# Fitting a helical minibinder to a bacterial Hemerythrin HHE cation-binding protein

The target is a Hemerythrin HHE cation-binding protein from Bacteria, and the sequence here may be one domain of it. The binder is an 80-residue helical minibinder. Everything said here about structure and binding comes from computational prediction; none of it has been measured.

Target sequence: MTTITDIMAESHAGCDELLARAENLAAGEDWRNLTEVFDAFVVATEKHFSNEENILFPKTEGILPPGGPVEVMKFEHRQMRDLIANLREQLSEQDQTGFLGEIETLLILMQQHNMKEEQILYPMLDQILSDEVDPLVQQMDLT

Starting binder sequence: NIEELIEQIEFILDFLSGLEHEEVDEIANKLLVKIRNASSEEEIEYYVERFIEEVEKFEPKDKIIEIVLDYLRKIIEKYR

The starting design lays its first and fourth helices against the target. From helix 1, Phe11 and Phe15 reach a largely hydrophobic surface: Phe11 meets the target's Pro69, Val72, Met73, Lys116, Ile120 and Leu121, while Phe15 meets Leu64, Pro69, Leu121 and Met124. Around them, the binder's Glu7 forms a salt bridge with target Lys116, Gln8 hydrogen-bonds to Gln119 and touches Ile120, Ile12 also rests on Ile120, and Asp14 lies against Pro69. Leu19, in the loop after helix 1, meets Pro65. From helix 4, Ile64 and Ile67 cover Ile128, Ile67 also reaches Met124, and Tyr71 sits over Pro123 and Met124.

This design is the first reference. Each round changes the current reference, and a mutation is carried forward only if the prediction improves.

## Round 1: p.Glu7Ser + p.Ser17Trp

Were the binder to take on p.Glu7Ser + p.Ser17Trp, the predicted result would be essentially no change in binding. Glu7, on helix 1, gives up its salt bridge with target Lys116, and the short, uncharged serine only grazes that lysine. Ser17, in the loop, starts with slight contact to Pro65, Gly67 and Gly68; the tryptophan holds no steady contact at all. The large aromatic ring therefore finds no evident place on the target, and losing the charge pair carries no visible cost. The starting design remains the reference.

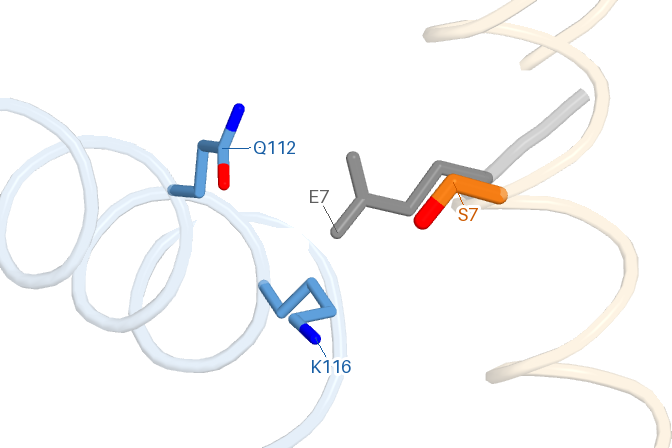
Close-up of p.Glu7Ser, with the old side chain in gray, the new one in orange and the target's Gln112 and Lys116 in blue. Each close-up shows one of several predicted models, with close polar atoms joined by dashes; the discussion ignores those that don't recur across predictions.

## Round 2: p.Tyr71Arg

If p.Tyr71Arg were made, binding of this binder to the target would probably be much improved. Tyr71, on helix 4, lies against the target's Pro123 and Met124. Arginine keeps both neighbors, adds Ile120, and hydrogen-bonds through its side chain to the backbone of Gln119. Gln8 loses its own hydrogen bond to Gln119, yet the prediction still rises strongly. A likely reason is that arginine combines a long hydrocarbon stretch with a charged, hydrogen-bonding end. Arg71 enters the reference.

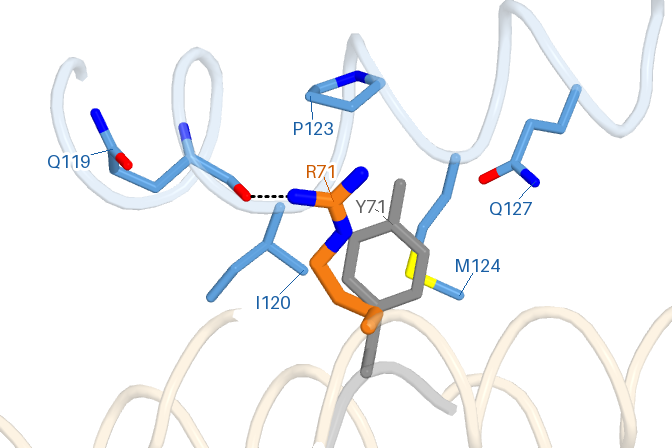
Close-up of p.Tyr71Arg, with the target's Gln119, Ile120, Pro123, Met124 and Gln127 drawn.

## Round 3: p.Gln8Glu + p.Lys63Ser + p.Lys78Glu

In this binder, p.Gln8Glu + p.Lys63Ser + p.Lys78Glu is predicted to reduce binding. On helix 1, Glu8 still covers target Ile120, as Gln8 did. The visible losses are on helix 4: Ser63 drops the light contact Lys63 had with Gln127 and Ile128, Glu78 loses Lys78's hydrogen bond to Gln119, and the unchanged Arg71 no longer reaches Ile120. The lost hydrogen bond may contribute, but the three mutations cannot be separated. The reference stays as it was.

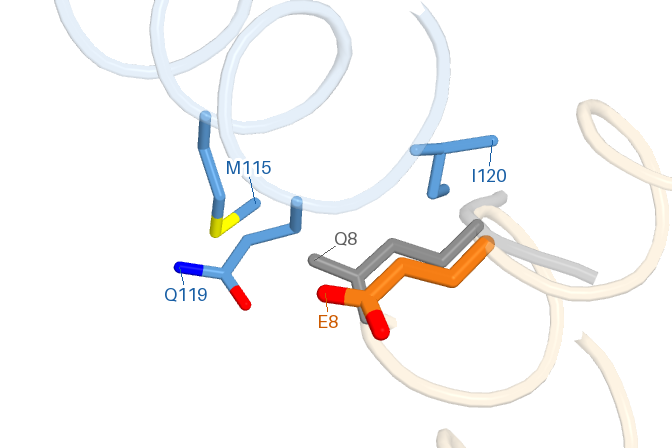
Close-up of p.Gln8Glu, with the target's Met115, Gln119 and Ile120 drawn.

## Round 4: p.Glu4Lys + p.Glu7Ser + p.Phe11His

With p.Glu4Lys + p.Glu7Ser + p.Phe11His, the binder is predicted to hold the target far less firmly. All three positions are on helix 1. Lys4 keeps Glu4's contact with Met115, and Ser7 loses the salt bridge to Lys116. His11 retains only Lys116 and Ile120, giving up Pro69, Val72, Met73 and Leu121. On helix 4, Arg71 loses Ile120 and Lys78 its hydrogen bond to Gln119. Histidine is smaller and more polar than phenylalanine, which plausibly suits this greasy surface poorly, though the mutations came together. None is kept.

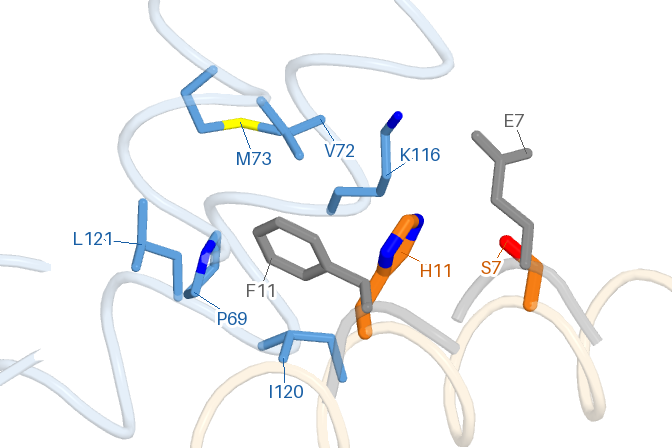
Close-up of p.Phe11His and p.Glu7Ser, with the target's Pro69, Val72, Met73, Lys116, Ile120 and Leu121 drawn.

## Round 5: p.Glu7Asp

Binding after p.Glu7Asp is predicted to be about the same as in the reference. Aspartate keeps the negative charge of Glu7 but has a shorter side chain, and here the salt bridge with target Lys116 gives way to a glancing contact. The shorter reach may explain the lost bridge; the steady prediction suggests that the bridge itself matters little. Glu7 stays in the reference.

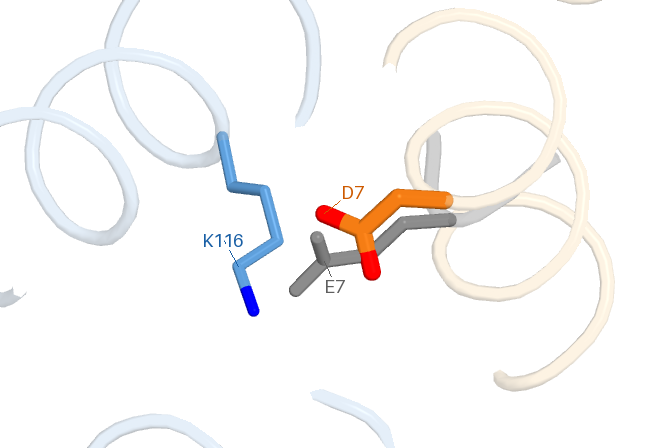
Close-up of p.Glu7Asp, with the target's Lys116 drawn.

## Round 6: p.Gln8Ala + p.Lys63Val

Were the binder to take on p.Gln8Ala + p.Lys63Val, the predicted result would be roughly unchanged binding. On helix 1, Gln8 rests on the target's Ile120, and the smaller alanine makes only slight contact there. On helix 4, Val63 loses Lys63's faint contact with Gln127 and Ile128. Both changes trim the edge of the interface, and the prediction seems to tolerate them as a pair. The reference keeps Gln8 and Lys63.

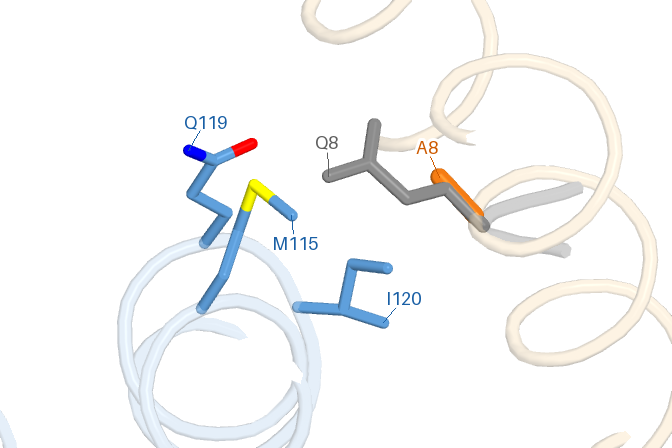
Close-up of p.Gln8Ala, with the target's Met115, Gln119 and Ile120 drawn.

## Round 7: p.Glu7Lys + p.Val68Ile

If p.Glu7Lys + p.Val68Ile were made, binding of this binder to the target would probably be left nearly untouched. Lys7 reverses the charge on helix 1, so the salt bridge with target Lys116 disappears, leaving a light touch on Gln112. Ile68, on helix 4, brushes Met124 just as Val68 did. Two positive charges should not attract each other, yet no penalty shows, and the contacts do not explain why. The reference is unchanged.

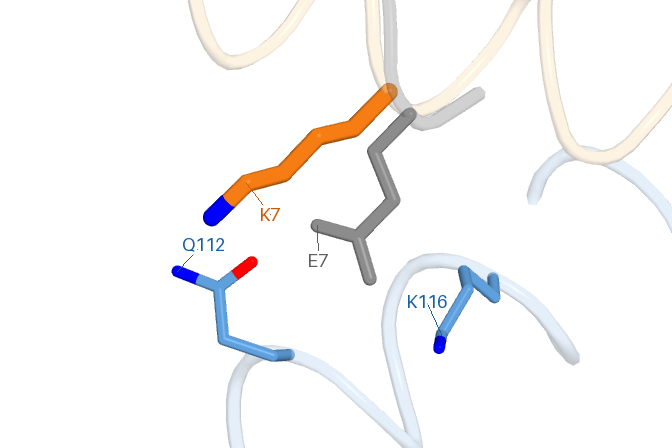
Close-up of p.Glu7Lys, with the target's Gln112 and Lys116 drawn.

## Round 8: p.Ile64Val + p.Ile75Lys

In this binder, p.Ile64Val + p.Ile75Lys is predicted to reduce binding. Both positions are on helix 4. Ile64 covers target Ile128, while the smaller valine leaves it and only skims Ile63. Lys75 gains a hydrogen bond to Gln119 where Ile75 had light contact with Gln119 and Ile120. Meanwhile, Lys78 loses its hydrogen bond to Gln119 and Arg71 its contact with Ile120. The new polar contact may simply replace an old one while hydrophobic cover shrinks. Neither mutation is kept.

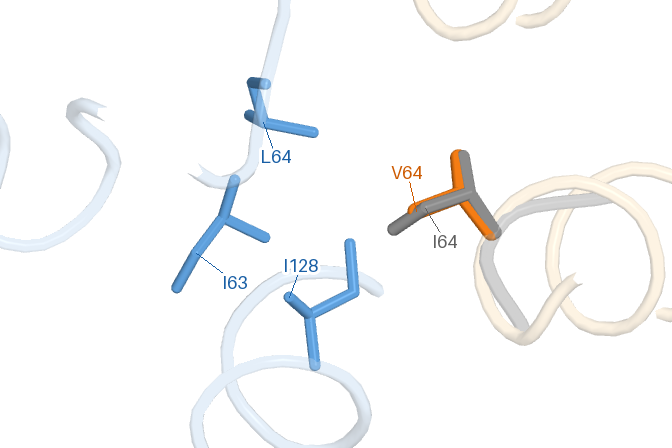
Close-up of p.Ile64Val, with the target's Ile63, Leu64 and Ile128 drawn.

## Round 9: p.Glu3Phe + p.Glu7Asp + p.Ile67Leu

With p.Glu3Phe + p.Glu7Asp + p.Ile67Leu, the binder is predicted to hold the target more firmly. Phe3, on helix 1, has no steady target contact, just like Glu3 before it. Asp7 this time keeps the salt bridge with target Lys116 and also lies against it. On helix 4, Leu67 retains Gln127 and Ile128 but gives up Ile67's contact with Met124. The unchanged Phe15 gains Ile120. That extra hydrophobic contact may help, but the gain cannot be assigned to any one mutation. All three join Arg71 in the new reference.

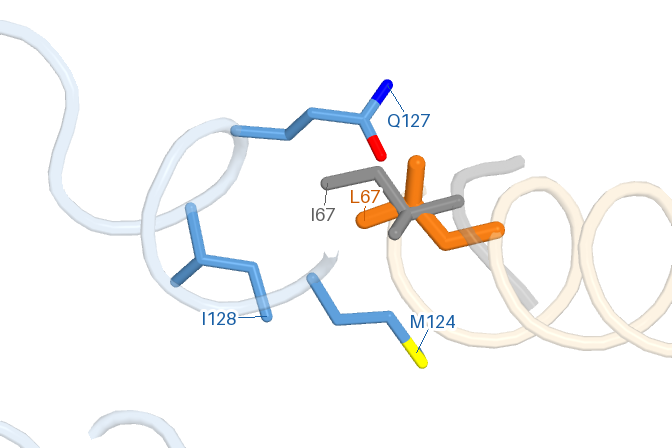
Close-up of p.Ile67Leu, with the target's Met124, Gln127 and Ile128 drawn.

## Round 10: p.Glu4Asp + p.Leu67Asn + p.Ile75Val

Binding after p.Glu4Asp + p.Leu67Asn + p.Ile75Val is predicted to be weaker. On helix 1, the shorter Asp4 leaves target Met115 and only grazes Gln112. On helix 4, Asn67 trades Gln127 and Ile128 for Met124, Val75 loses Ile75's light contact with Gln119 and Ile120, and Ile64 comes away from Ile128. Polar asparagine is a plausible poor fit beside these hydrophobic residues, although the other changes may share the blame. The reference stands.

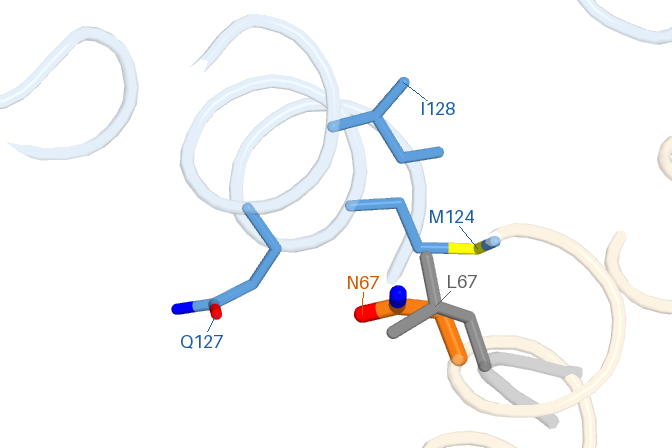
Close-up of p.Leu67Asn, with the target's Met124, Gln127 and Ile128 drawn.

## Round 11: p.Phe15Tyr

Were the binder to take on p.Phe15Tyr, the predicted result would be a large loss of binding. Phe15, on helix 1, touches the target's Leu64, Pro69, Ile120, Leu121 and Met124. Tyrosine keeps Leu64, Pro69 and Met124 but loses Ile120 and Leu121, while Leu19 gains Pro65 nearby. With a single mutation, the effect belongs to this position. Tyrosine's added hydroxyl is probably unwelcome in so hydrophobic a spot. Phe15 remains.

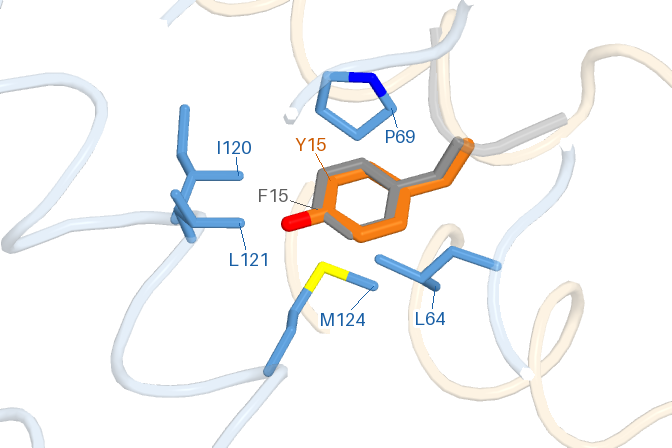
Close-up of p.Phe15Tyr, with the target's Leu64, Pro69, Ile120, Leu121 and Met124 drawn.

## Round 12: p.Lys63Leu + p.Leu67Phe

If p.Lys63Leu + p.Leu67Phe were made, binding of this binder to the target would probably be compromised. On helix 4, Leu63 makes only light contact with Gln127 and Ile128, little different from Lys63. Phe67 moves from Gln127 and Ile128 to Pro123 and Met124. Elsewhere, Glu4 loses Met115, Ile64 loses Ile128 and Arg71 loses Ile120. The bulkier ring at position 67 may disturb its neighbors, though the pair was not separated. The reference holds.

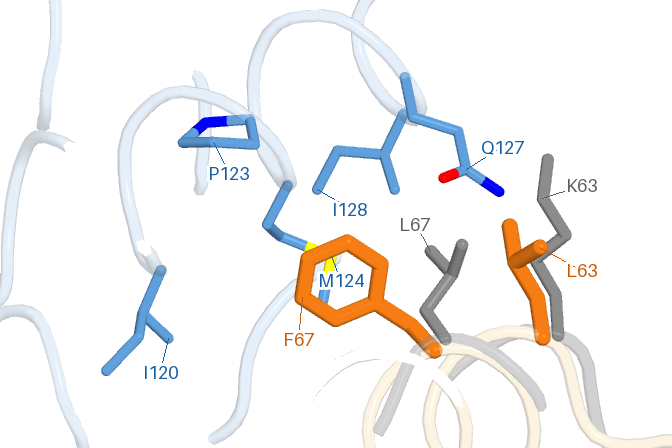
Close-up of p.Leu67Phe and p.Lys63Leu, with the target's Ile120, Pro123, Met124, Gln127 and Ile128 drawn.

## Round 13: p.Asp14Glu + p.Leu67Ala

In this binder, p.Asp14Glu + p.Leu67Ala is predicted to reduce binding. Glu14, on helix 1, keeps target Pro69 and adds Val72. Ala67, on helix 4, keeps Ile128 but loses Gln127. Lys63 gains contact with Ile128 and a side-chain hydrogen bond to its backbone, whereas Phe15 loses Ile120 and Ile64 exchanges Ile128 for Leu64. Alanine's small size may leave position 67 underfilled, outweighing the gains. Asp14 and Leu67 stay in the reference.

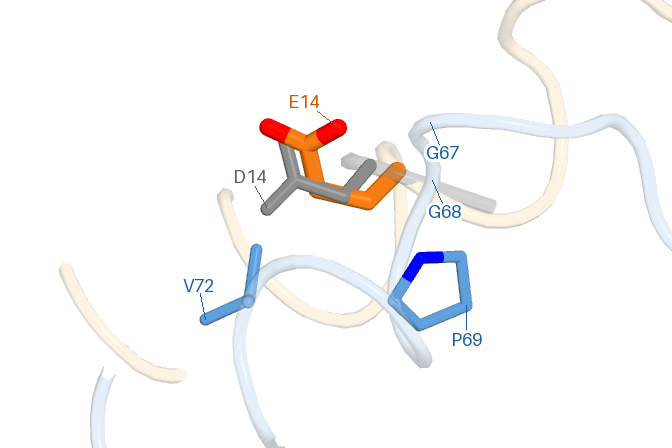
Close-up of p.Asp14Glu, with the target's Gly67, Gly68, Pro69 and Val72 drawn.

## Round 14: p.Lys57Asn

With p.Lys57Asn, the binder is predicted to hold the target about as firmly as before. Position 57 is on helix 3, and neither lysine nor asparagine has steady contact with the target. Removing a positive charge this far from the interface apparently makes little difference. Lys57 is retained.

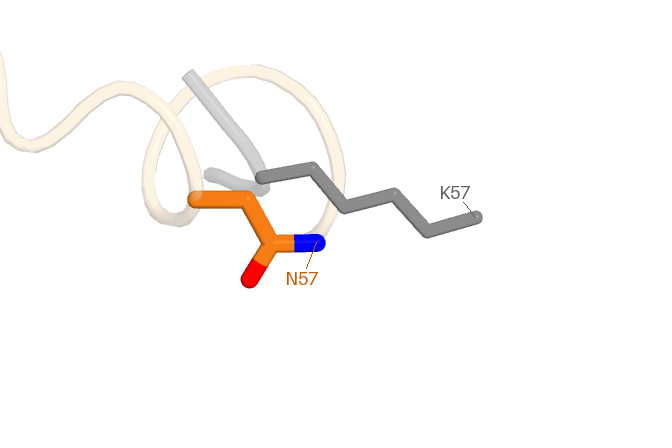
Close-up of p.Lys57Asn, where no target residue is close enough to be drawn.

## Round 15: p.Phe15Val + p.Arg71Met

Binding after p.Phe15Val + p.Arg71Met is predicted to be far weaker. On helix 1, Val15 keeps the target's Pro69 and Met124 but loses Leu64, Ile120 and Leu121. On helix 4, Met71 still meets Ile120 and Met124 but loses Pro123 and the hydrogen bond to the backbone of Gln119. Asp14 and Ile64 also lose contacts, while Leu19 gains Pro65 and Leu67 gains Met124. Valine is hydrophobic but much smaller than phenylalanine, so lost coverage is a reasonable partial explanation. The reference is unchanged.

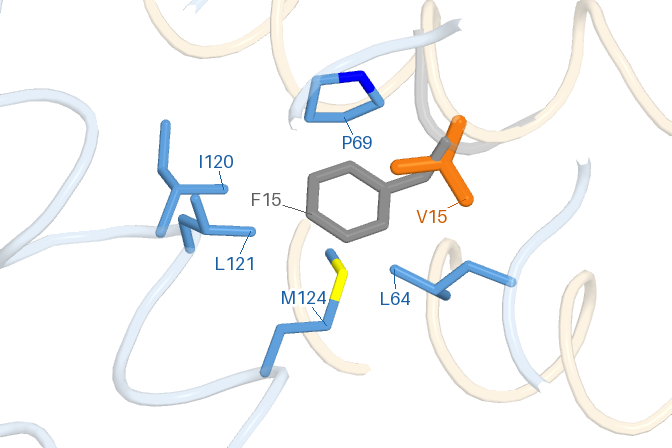
Close-up of p.Phe15Val, with the target's Leu64, Pro69, Ile120, Leu121 and Met124 drawn.

## Round 16: p.Glu4Gln + p.Gly18Gln + p.Arg71Met

Were the binder to take on p.Glu4Gln + p.Gly18Gln + p.Arg71Met, the predicted result would be a loss of binding. On helix 1, Gln4 keeps Met115. In the loop, Gln18 gains firmer contact with target Pro65 and Pro66. On helix 4, Met71 again lacks the hydrogen bond to the backbone of Gln119 and the contact with Pro123, though Leu67 gains Met124. Methionine cannot replace arginine's charged, hydrogen-bonding end, which may outweigh the added contacts. Nothing is carried forward.

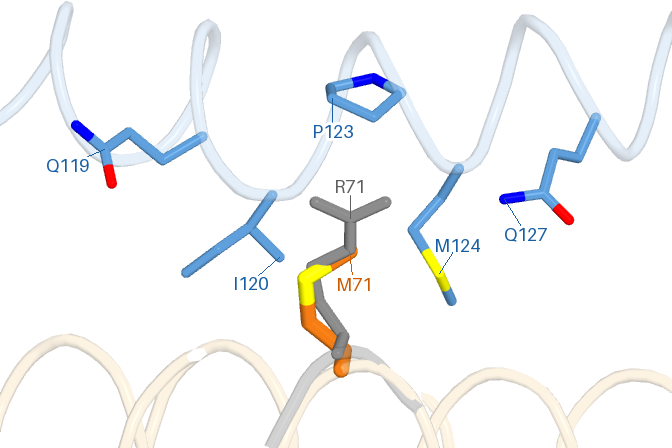
Close-up of p.Arg71Met, with the target's Gln119, Ile120, Pro123, Met124 and Gln127 drawn.

## Round 17: p.Ile12Ala + p.Asp14Glu

If p.Ile12Ala + p.Asp14Glu were made, binding of this binder to the target would probably be improved. Both positions are on helix 1. Ala12 still touches target Ile120 despite its smaller size, and Glu14 keeps Pro69 while adding Val72. Among unchanged residues, Gln8 gains Met115, and Leu67 and Val68 both gain Met124. The smaller residue at position 12 may let the helices settle more closely, but the two mutations are not separated. Both are carried forward.

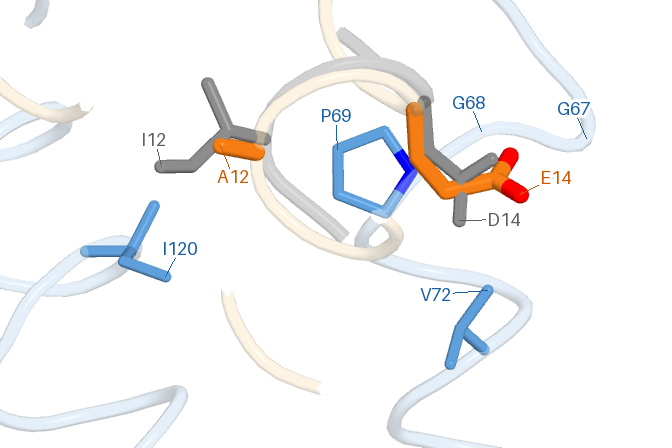
Close-up of p.Asp14Glu and p.Ile12Ala, with the target's Gly67, Gly68, Pro69, Val72 and Ile120 drawn.

## The final design

This last reference is the best design of the run, and it is predicted to bind far better than the start. It carries Phe3, Asp7, Ala12, Glu14, Leu67 and Arg71.

Final binder sequence: NIFELIDQIEFALEFLSGLEHEEVDEIANKLLVKIRNASSEEEIEYYVERFIEEVEKFEPKDKIIELVLDRLRKIIEKYR

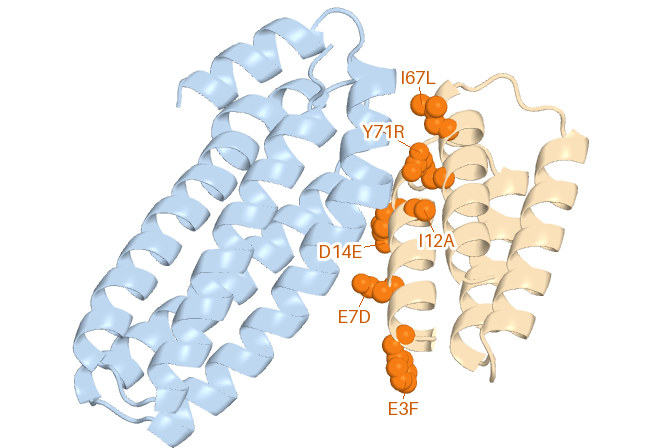
The whole final complex, with the target in pale blue, the binder in pale orange and the side chains that differ from the start shown as orange spheres.

## What this target wants from a binder

The predictions favor a hydrophobic core on helix 1, bordered by selected polar contacts. Position 15 is the clearest case: phenylalanine suits the surface formed by the target's Leu64, Pro69, Ile120, Leu121 and Met124. Tyrosine alone is predicted to cost a great deal, and valine also fares badly, though alongside another mutation. Phenylalanine at position 11 covers much of the same surface and looks worth keeping; histidine was tried only in a group.

On helix 4, position 71 favors arginine, which reaches the backbone of Gln119 while resting on Pro123 and Met124. Its gain over tyrosine is isolated; the case against methionine comes only from combinations. Position 67 appears to favor leucine near Met124, Gln127 and Ile128. Asparagine, phenylalanine and alanine all appear in weaker designs, but never alone. Keeping isoleucine at positions 64 and 75 is a sensible, less certain choice.

Position 7 is forgiving: a salt bridge with Lys116 is available, but losing it alone costs little in the predictions. Alanine at 12 and glutamate at 14 are favored as a pair, with their separate contributions unknown. The main things to avoid are polar groups or lost bulk at position 15, and giving up the arginine at 71. A new contact is no guarantee of a better design, since several weaker variants gained contacts too.